How does a small helical protein hold on to a surface where greasy side chains lie among charged and polar ones? Covering hydrocarbon is generally favorable, but polar groups that lose their water need new partners, and every side chain has to fit the space available. The target here, an MPN domain-containing protein from Gammaproteobacteria, presents such a surface across its helices, strands and loops. All structures and binding effects described here come from computation, not measurement.

Target sequence: MKNIHLSSVTYITHRPVTAEDIIAEALGLLETQLRAHGDISLTSPETVKDYLKLRLAAREREIFGVLLLDTRHRLIRYEELFHGTIDSATVHPREVVKAALQHNAAAVIFTHNHPSGLSDPSEADKMLTQKLIGALSLIDVRVLDHLIVGADEPYSFAEHGLL

The starting design is an 87-residue minibinder that meets the target with two helices: NKKKKKKKKKRKKYLENRKSIERIYKEVEEANEQVQEQLEELIEEMEEEEDEDEEEKEELAQEEYNLKMAIEEFSIALRLFKIVLSQ

Folding the sequences together gives this model.
């Protein structure tokens, strides 16, 4: 039996597991439920923030992802599109547009994490967001928000007037 | 017929997935309780240790941080599972 620690915490329930193991299993079950139904109803901004914290807060690299939403703003898919330093040179609007069209998204929420823990947006983040809004407007896909995940409360562009 | 069989198979898979979510929900609850107990014990240990060197103080502080992060992650997972199970 192997103890694997992300948080250096080991506990015993019916089996020895780490927090990372439990969270990975939880995310797998959520994804399976999404695929079985075609959506998950995430009805509040706080629920969206919780979901993204669970996906991204512990990740060691910067990841840019997208929540693909239907016309009633219910979640269709969560996709991680780019890994590594996130800026205009590494995030390609073509791939974001392809993801939106592939799933017939009516709206999207962008997200990425800051492994440093600081959730405030950089100027590069702001410029990238405007570029992607422009690209998605051409195909009538609405950008509802961009959420940056750090160590604390995720930063919402919409809540701070940046959308 | 074929359509009725497909619908029945899809519903069976859905119900099995919900059972798995219910099972993991209980495991997360149990794990969260254990981590909270460990944090309480650690805080008591930190209050009782008076002349620790700097390396040991850093190790205890890191352990405290890790336990608090685990509690936060478990709390988030429980909230999300409640939403999924309510549907």
């Amino acid at each position: 039996m192997k103890n694997i620690h992300l948080s250096s915490v080991t506990y015993i329930t019916h089996r020895p597991v780490t927090a990372e193991d439990i969270i990975a299993e939880a995310l797998g079950l959520l994804e399976t439920q999404l695929r079985a139904h075609g959506d998950i109803s995430l009805t509040s901004p706080e629920t969206v923030k919780d979901y993204l914290k669970l996906r991204l807060a512990a990740r060691e690299r910067e990841i840019f992802g997208v929540l693909l939403l239907d016309t009633r703003h219910r979640l269709i898919r969560y996709e991680e599109l780019f890994h590594g330093t996130i800026d205009s040179a590494t995030v390609h609007p073509r791939e974001v547009v392809k993801a939106a069209l592939q799933h017939n998204a009516a709206a999207v929420i962008f997200t990425h994490n800051h492994p440093s823990g600081l959730s405030d947006p950089s100027e590069a983040d702001k410029m990238l967001t405007q570029k992607l809004i422009g690209a998605l407007s051409l195909i009538d896909v609405r950008v509802l928000d961009h959420l940056i995940v750090g160590a604390d409360e995720p930063y919402s562009f919409a809540e701070h007037g940046l959308l | 017929n074929k359509k009725k069989k497909k619908k029945k198979k899809k519903r069976k898979k859905y119900l099995e997935n919900r059972k798995s979510i219910e099972r993991i929900y209980k495991e997360v609850e149990e794990a969260n309780e254990q981590v909270q107990e460990q944090l309480e014990e650690l805080i008591e240990e930190m209050e009782e240790e008076e002349d620790e060197d700097e390396e040991e103080k850093e190790e205890l502080a890191q352990e405290e941080y890790n336990l608090k992060m685990a509690i936060e992650e478990f709390s988030i997972a429980l909230r999300l599972f409640k939403i999924v199970l309510s549907q």

Each step makes one edit to the template, meaning the best design so far, and is compared with it. Only an edit that improves on the template is carried forward.

The first step changes asparagine 17 to leucine in the binder's first helix, and the design ranks worse. In the template, Asn17 rests against the target's Thr32 and forms a hydrogen bond with its Gln33. Leucine is similar in size but has no amide to make that bond. The loss may matter in this template, although the variant cannot be placed reliably on the target, so the cause is uncertain.

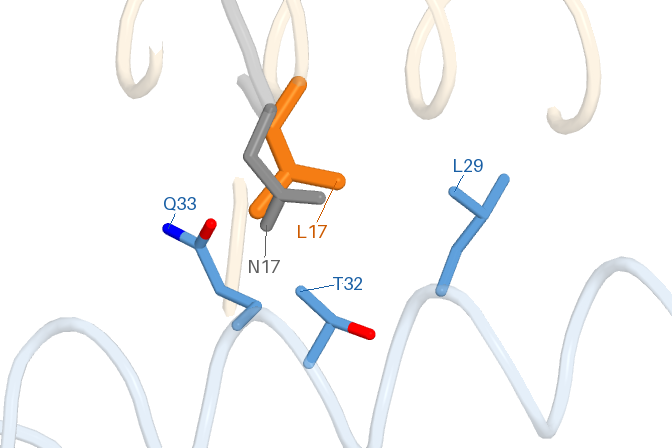
Asparagine 17 to leucine, with the old side chain in gray, the new one in orange, and target residues Leu29, Thr32 and Gln33 in blue. Throughout, dashed lines are the polar contacts of just the one model drawn; the text follows the consensus of the predictions, so the two can differ.

Farther along the same helix, alanine 31 to tyrosine is predicted to be harmful. The methyl group of Ala31 lies against Tyr11, on a strand of the target. With tyrosine in its place, no dependable binding arrangement emerges. A plausible reading is that the chains approach too closely here to admit another aromatic ring.

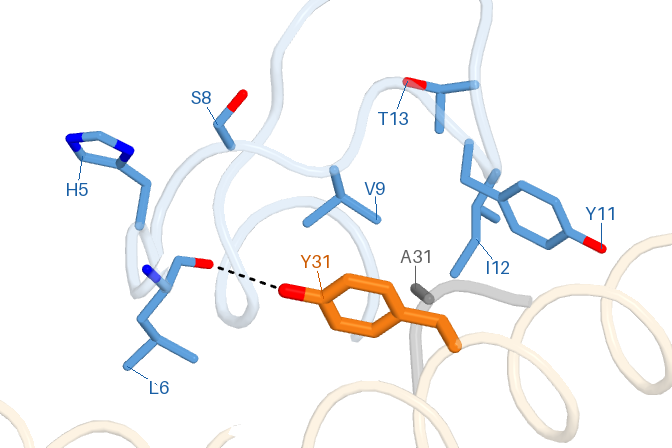
Alanine 31 to tyrosine, with target residues including Val9, Tyr11 and Ile12.

Changing alanine 70 to lysine, in the second helix, makes predicted affinity fall. Ala70 has no consistent contact with the target, yet the lysine variant's position on the target is uncertain. A residue without contacts may still face a confined space, where a long, charged side chain would be hard to accommodate.

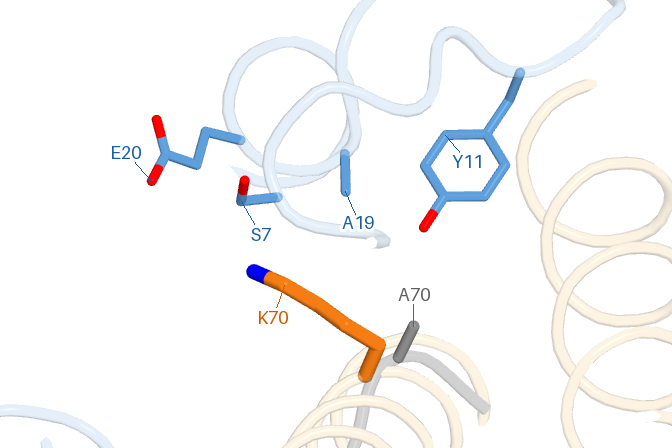
Alanine 70 to lysine, with target residues Ser7, Tyr11, Ala19 and Glu20.

With valine 84 to tryptophan, near the end of the second helix, the design is expected to be a weaker binder. Val84 sits against the target's Leu30 and Gln33. The variant yields no trustworthy complex from which to read new contacts, but the large indole ring probably needs more room than the valine leaves.

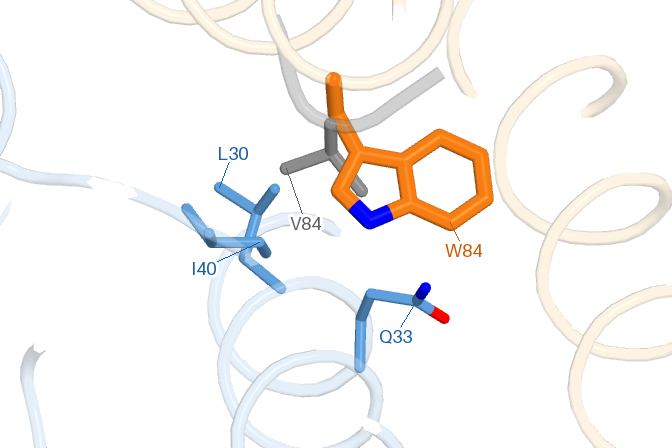
Valine 84 to tryptophan, with target residues Leu30, Gln33 and Ile40.

In the first helix, tyrosine 14 to glutamine leaves the ranking about the same. The tyrosine ring leans on the target's Gln33 and His37, whereas glutamine forms a hydrogen bond with its Asp39. Elsewhere, binder Val84 loses touch with target Leu30. The new polar contact appears roughly to offset the lost packing, and the template keeps Tyr14.

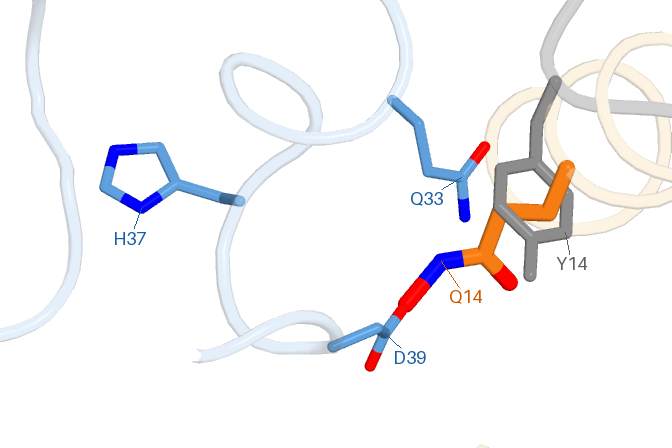
Tyrosine 14 to glutamine, with target residues Gln33, His37 and Asp39.

One helical turn away, arginine 18 to histidine is predicted to be harmless, but brings no gain. Both side chains only graze the target's Gln33, which may be why their differences in length and charge count for so little. The starting design remains the template.

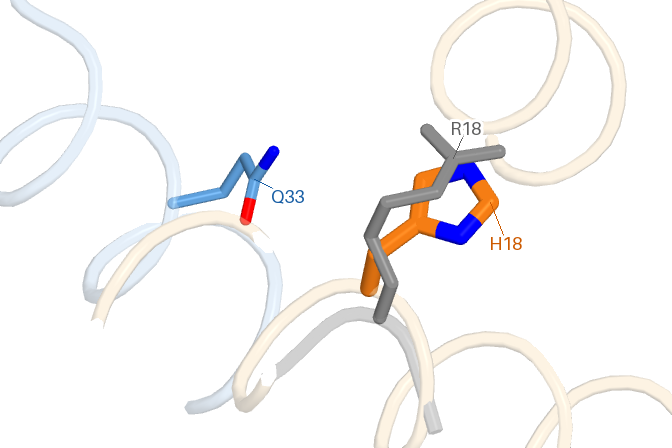
Arginine 18 to histidine, with target residue Gln33.

The next step changes alanine 77 to valine in the second helix, and the modelled interface improves greatly. Alanine scarcely reaches the target's Ile23 and Leu54, while valine settles against its Ala26 and Leu54. The added methyl groups seem to fill a nonpolar gap between target helices.

There are also changes at a distance. Binder Asn17 gains a hydrogen bond to the backbone of target Leu29, and binder Glu27 no longer sits close to the like charge of target Glu25, though binder Val84 gives up its contact with target Leu30. The benefit may therefore combine local filling with a better seating of the whole binder. Val77 joins the template.

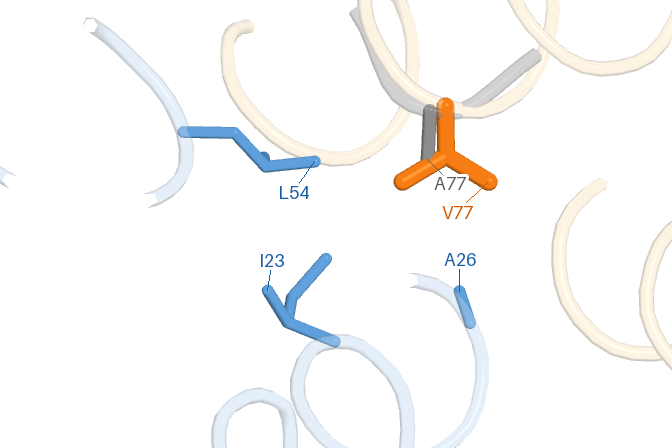
Alanine 77 to valine, with target residues Ile23, Ala26 and Leu54.

Predicted affinity falls sharply on changing phenylalanine 81 to methionine, one turn along that helix. The ring covers both Ala26 and Leu30 of the target, and methionine retains only Ala26. Binder residues Ile24, Val77 and Val84 pick up other contacts, but Val77 leaves target Ala26, and binder Asn17 loses both its new backbone hydrogen bond and its contact with target Thr32. Since both side chains are hydrophobic, the breadth and rigidity of the ring are the likely difference. Phe81 stays.

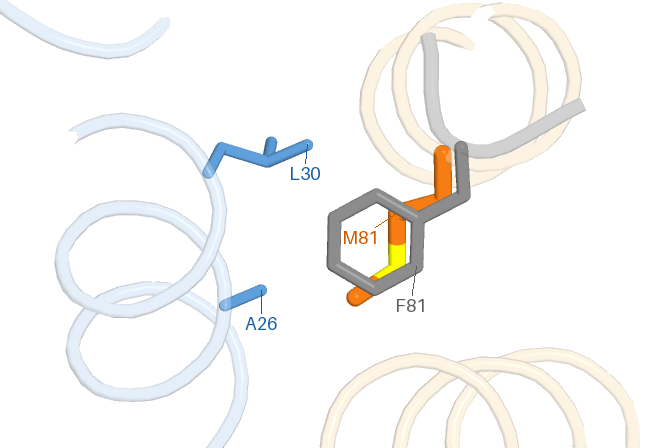
Phenylalanine 81 to methionine, with target residues Ala26 and Leu30.

Alanine 70 to glycine ranks about level with the template and is not adopted. Glycine just brushes the target's Leu6, while contacts lapse between binder Glu73 and target Ile23, and between binder Phe74 and target Ile22. Taken with the lysine result, this suggests that position 70 accepts small, uncharged residues more readily than a long, charged one.

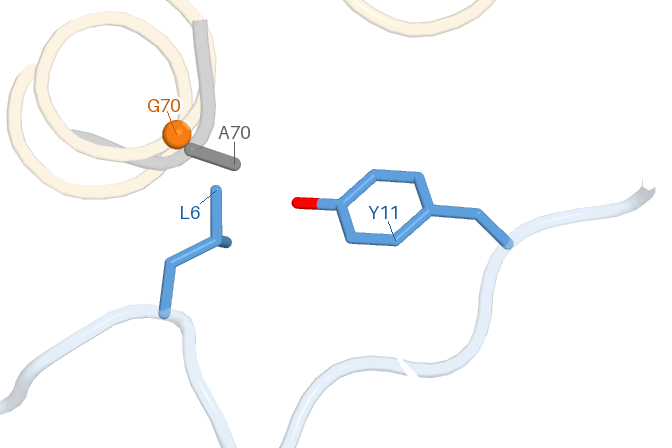
Alanine 70 to glycine, with target residues Leu6 and Tyr11.

The modelled interface deteriorates with isoleucine 21 to leucine, in the first helix. In the current template Ile21 touches the target's Leu29, and leucine touches both Leu29 and Gln33. Binder Ile24 also gains a contact with target Ala26. These added contacts do not explain the decline, a reminder that touching more residues need not mean fitting better.

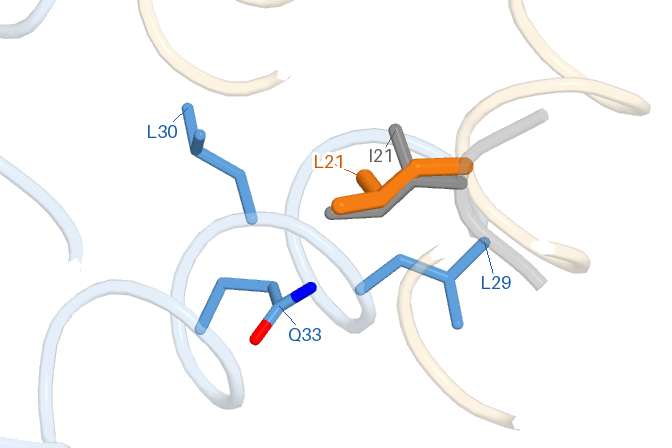
Isoleucine 21 to leucine, with target residues Leu29, Leu30 and Gln33.

Early in the second helix, leucine 60 to tyrosine leaves predicted affinity essentially unchanged. Leucine lies against the target's Met1, whereas tyrosine finds no lasting partner. Chain ends are often mobile, so a contact with the target's first residue may be worth little. The template keeps Leu60.

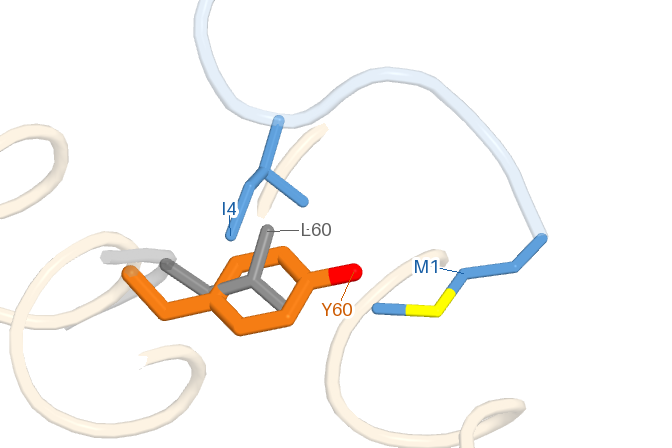
Leucine 60 to tyrosine, with target residues Met1 and Ile4.

Isoleucine 21 to methionine is predicted to be helpful. Methionine keeps the contact with the target's Leu29 and extends to its Gln33. Leucine reaches the same partners and ranks worse, so the partners alone cannot account for the gain. Perhaps the unbranched, flexible methionine follows this surface more comfortably than either branched side chain. The template now carries Met21 along with Val77.

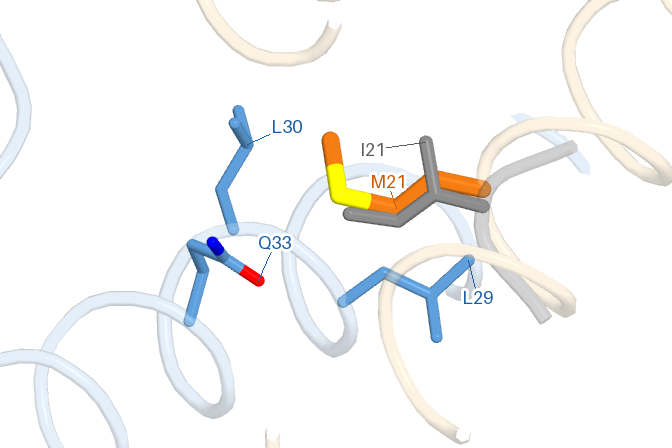
Isoleucine 21 to methionine, with target residues Leu29, Leu30 and Gln33.

In the second helix, glutamate 73 to leucine gives what is expected to be a stronger binder. Glu73 lies against the target's Ile23 and Leu54, neither of whose side chains can pair with a carboxylate. Leucine keeps both and adds the target's Leu6 and Lys53. It probably helps by covering more hydrocarbon while avoiding the cost of drawing a charge out of water.

The binder's first helix also gains contacts: Glu27 meets target Ile22, Val35 meets target Val9, and Gln38 forms a hydrogen bond with the backbone of target Thr10. A close approach of like charges, binder Arg23 and target Arg15, disappears. Leu73 is carried forward with Met21 and Val77.

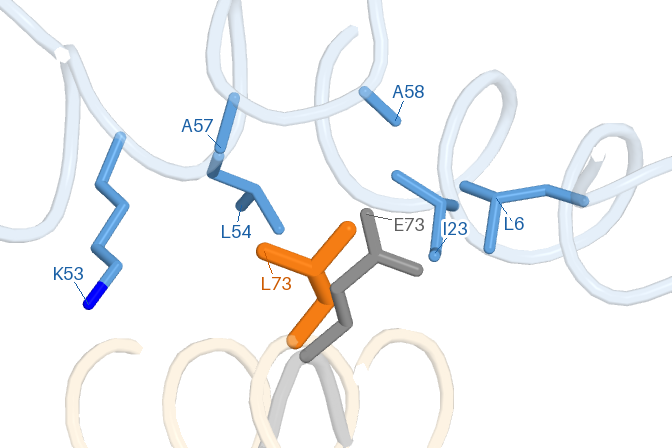
Glutamate 73 to leucine, with target residues including Leu6, Ile23, Lys53 and Leu54.

Asparagine 17 to leucine comes up again, and on this template it ranks about the same. Leucine gives up hydrogen bonds to the target's Gln33 and Leu29 backbone, but rests against both residues and Thr32. Binder Met69 gains target Ala151, while binder Tyr14 and Met21 lose target Gln33 and binder Leu80 loses target Leu30. The edits adopted since the first step may hold the binder well enough to absorb these losses, so a verdict on one template need not transfer to another. Asn17 is retained.

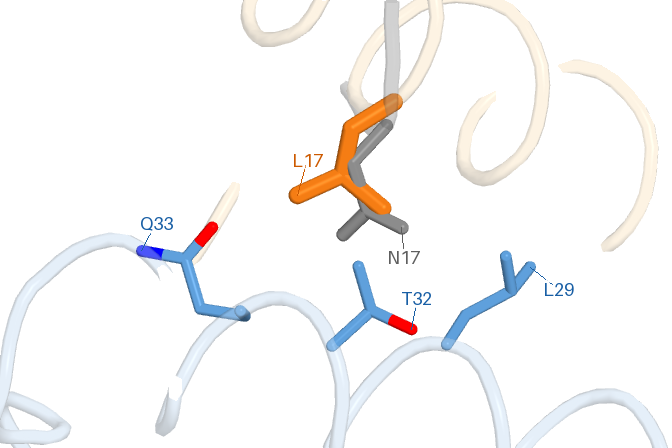
Asparagine 17 to leucine, with target residues Leu29, Thr32 and Gln33.

Isoleucine 76 to threonine, in the second helix, is predicted to be neutral. Ile76 spans the target's Asp50, Lys53 and Leu54. The smaller threonine keeps Asp50 and Leu54, and binder Arg79 now lies near the like charge of target Lys53. This partly charged patch seems to accept a polar side chain with similar branching, but without a gain the template is unchanged.

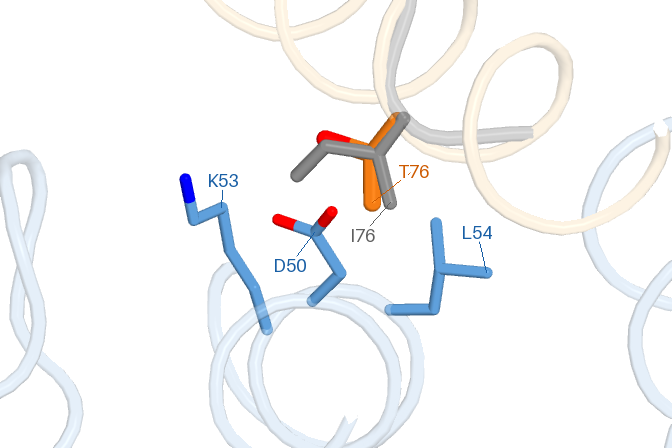
Isoleucine 76 to threonine, with target residues Asp50, Lys53 and Leu54.

With leucine 67 to glutamate, in the same helix, the design ranks far worse. Leu67 makes a hydrophobic contact with the target's Val9, and the variant has no reliably modelled bound position. The likely cause is that a nonpolar contact gives way to a charge that would have to shed water beside the valine. The edit is dropped.

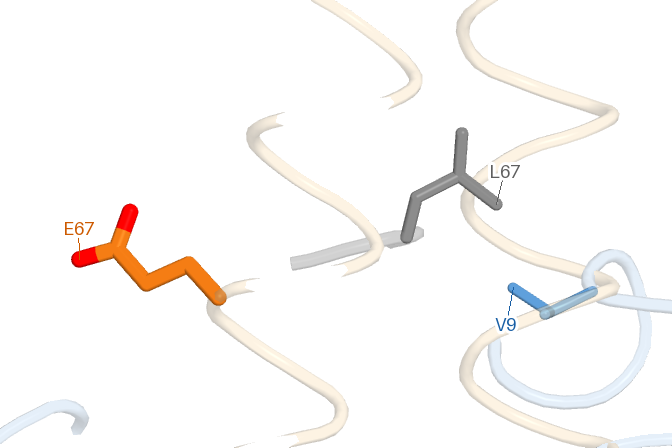
Leucine 67 to glutamate, with the variant laid onto the earlier design's pose and target residue Val9 drawn.

The best design overall combines alanine 77 to valine, isoleucine 21 to methionine and glutamate 73 to leucine. It ranks far better than the start, and its interface is predicted with confidence.

Final sequence: NKKKKKKKKKRKKYLENRKSMERIYKEVEEANEQVQEQLEELIEEMEEEEDEDEEEKEELAQEEYNLKMAIELFSIVLRLFKIVLSQ

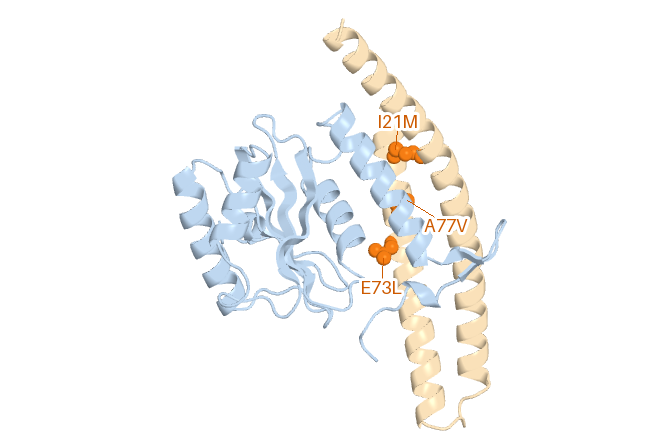
The whole final complex, with the target in pale blue, the binder in pale orange, and side chains that differ from the start as orange spheres.

For this target, the predictions favor a closely fitted nonpolar face on the binder's second helix. Leu73, Phe74, Val77, Leu80 and Phe81 together cover a patch that includes the target's Ile23, Ala26, Leu30 and Leu54. Among the residues tried, position 77 prefers valine to alanine, position 73 leucine to glutamate, and position 81 an aromatic ring to methionine. Binder Leu67 extends this face to target Val9, and on the first helix methionine is preferred at position 21, against target Leu29 and Gln33.

Polar contacts border this core in the model. Binder Glu72 and Arg79 form salt bridges with target Lys53 and Asp50, respectively, and binder Gln34 and Gln38 bond to the backbone of a target strand, though no step tests their value. Binder positions 14, 18, 60 and 76 tolerate the substitutions tried, while the advantage of Asn17 depends on the template. The predictions argue against bulky rings at binder positions 31 and 84, lysine at 70 and leucine at 21, and most strongly against a negative charge at 67 or the loss of the ring at 81.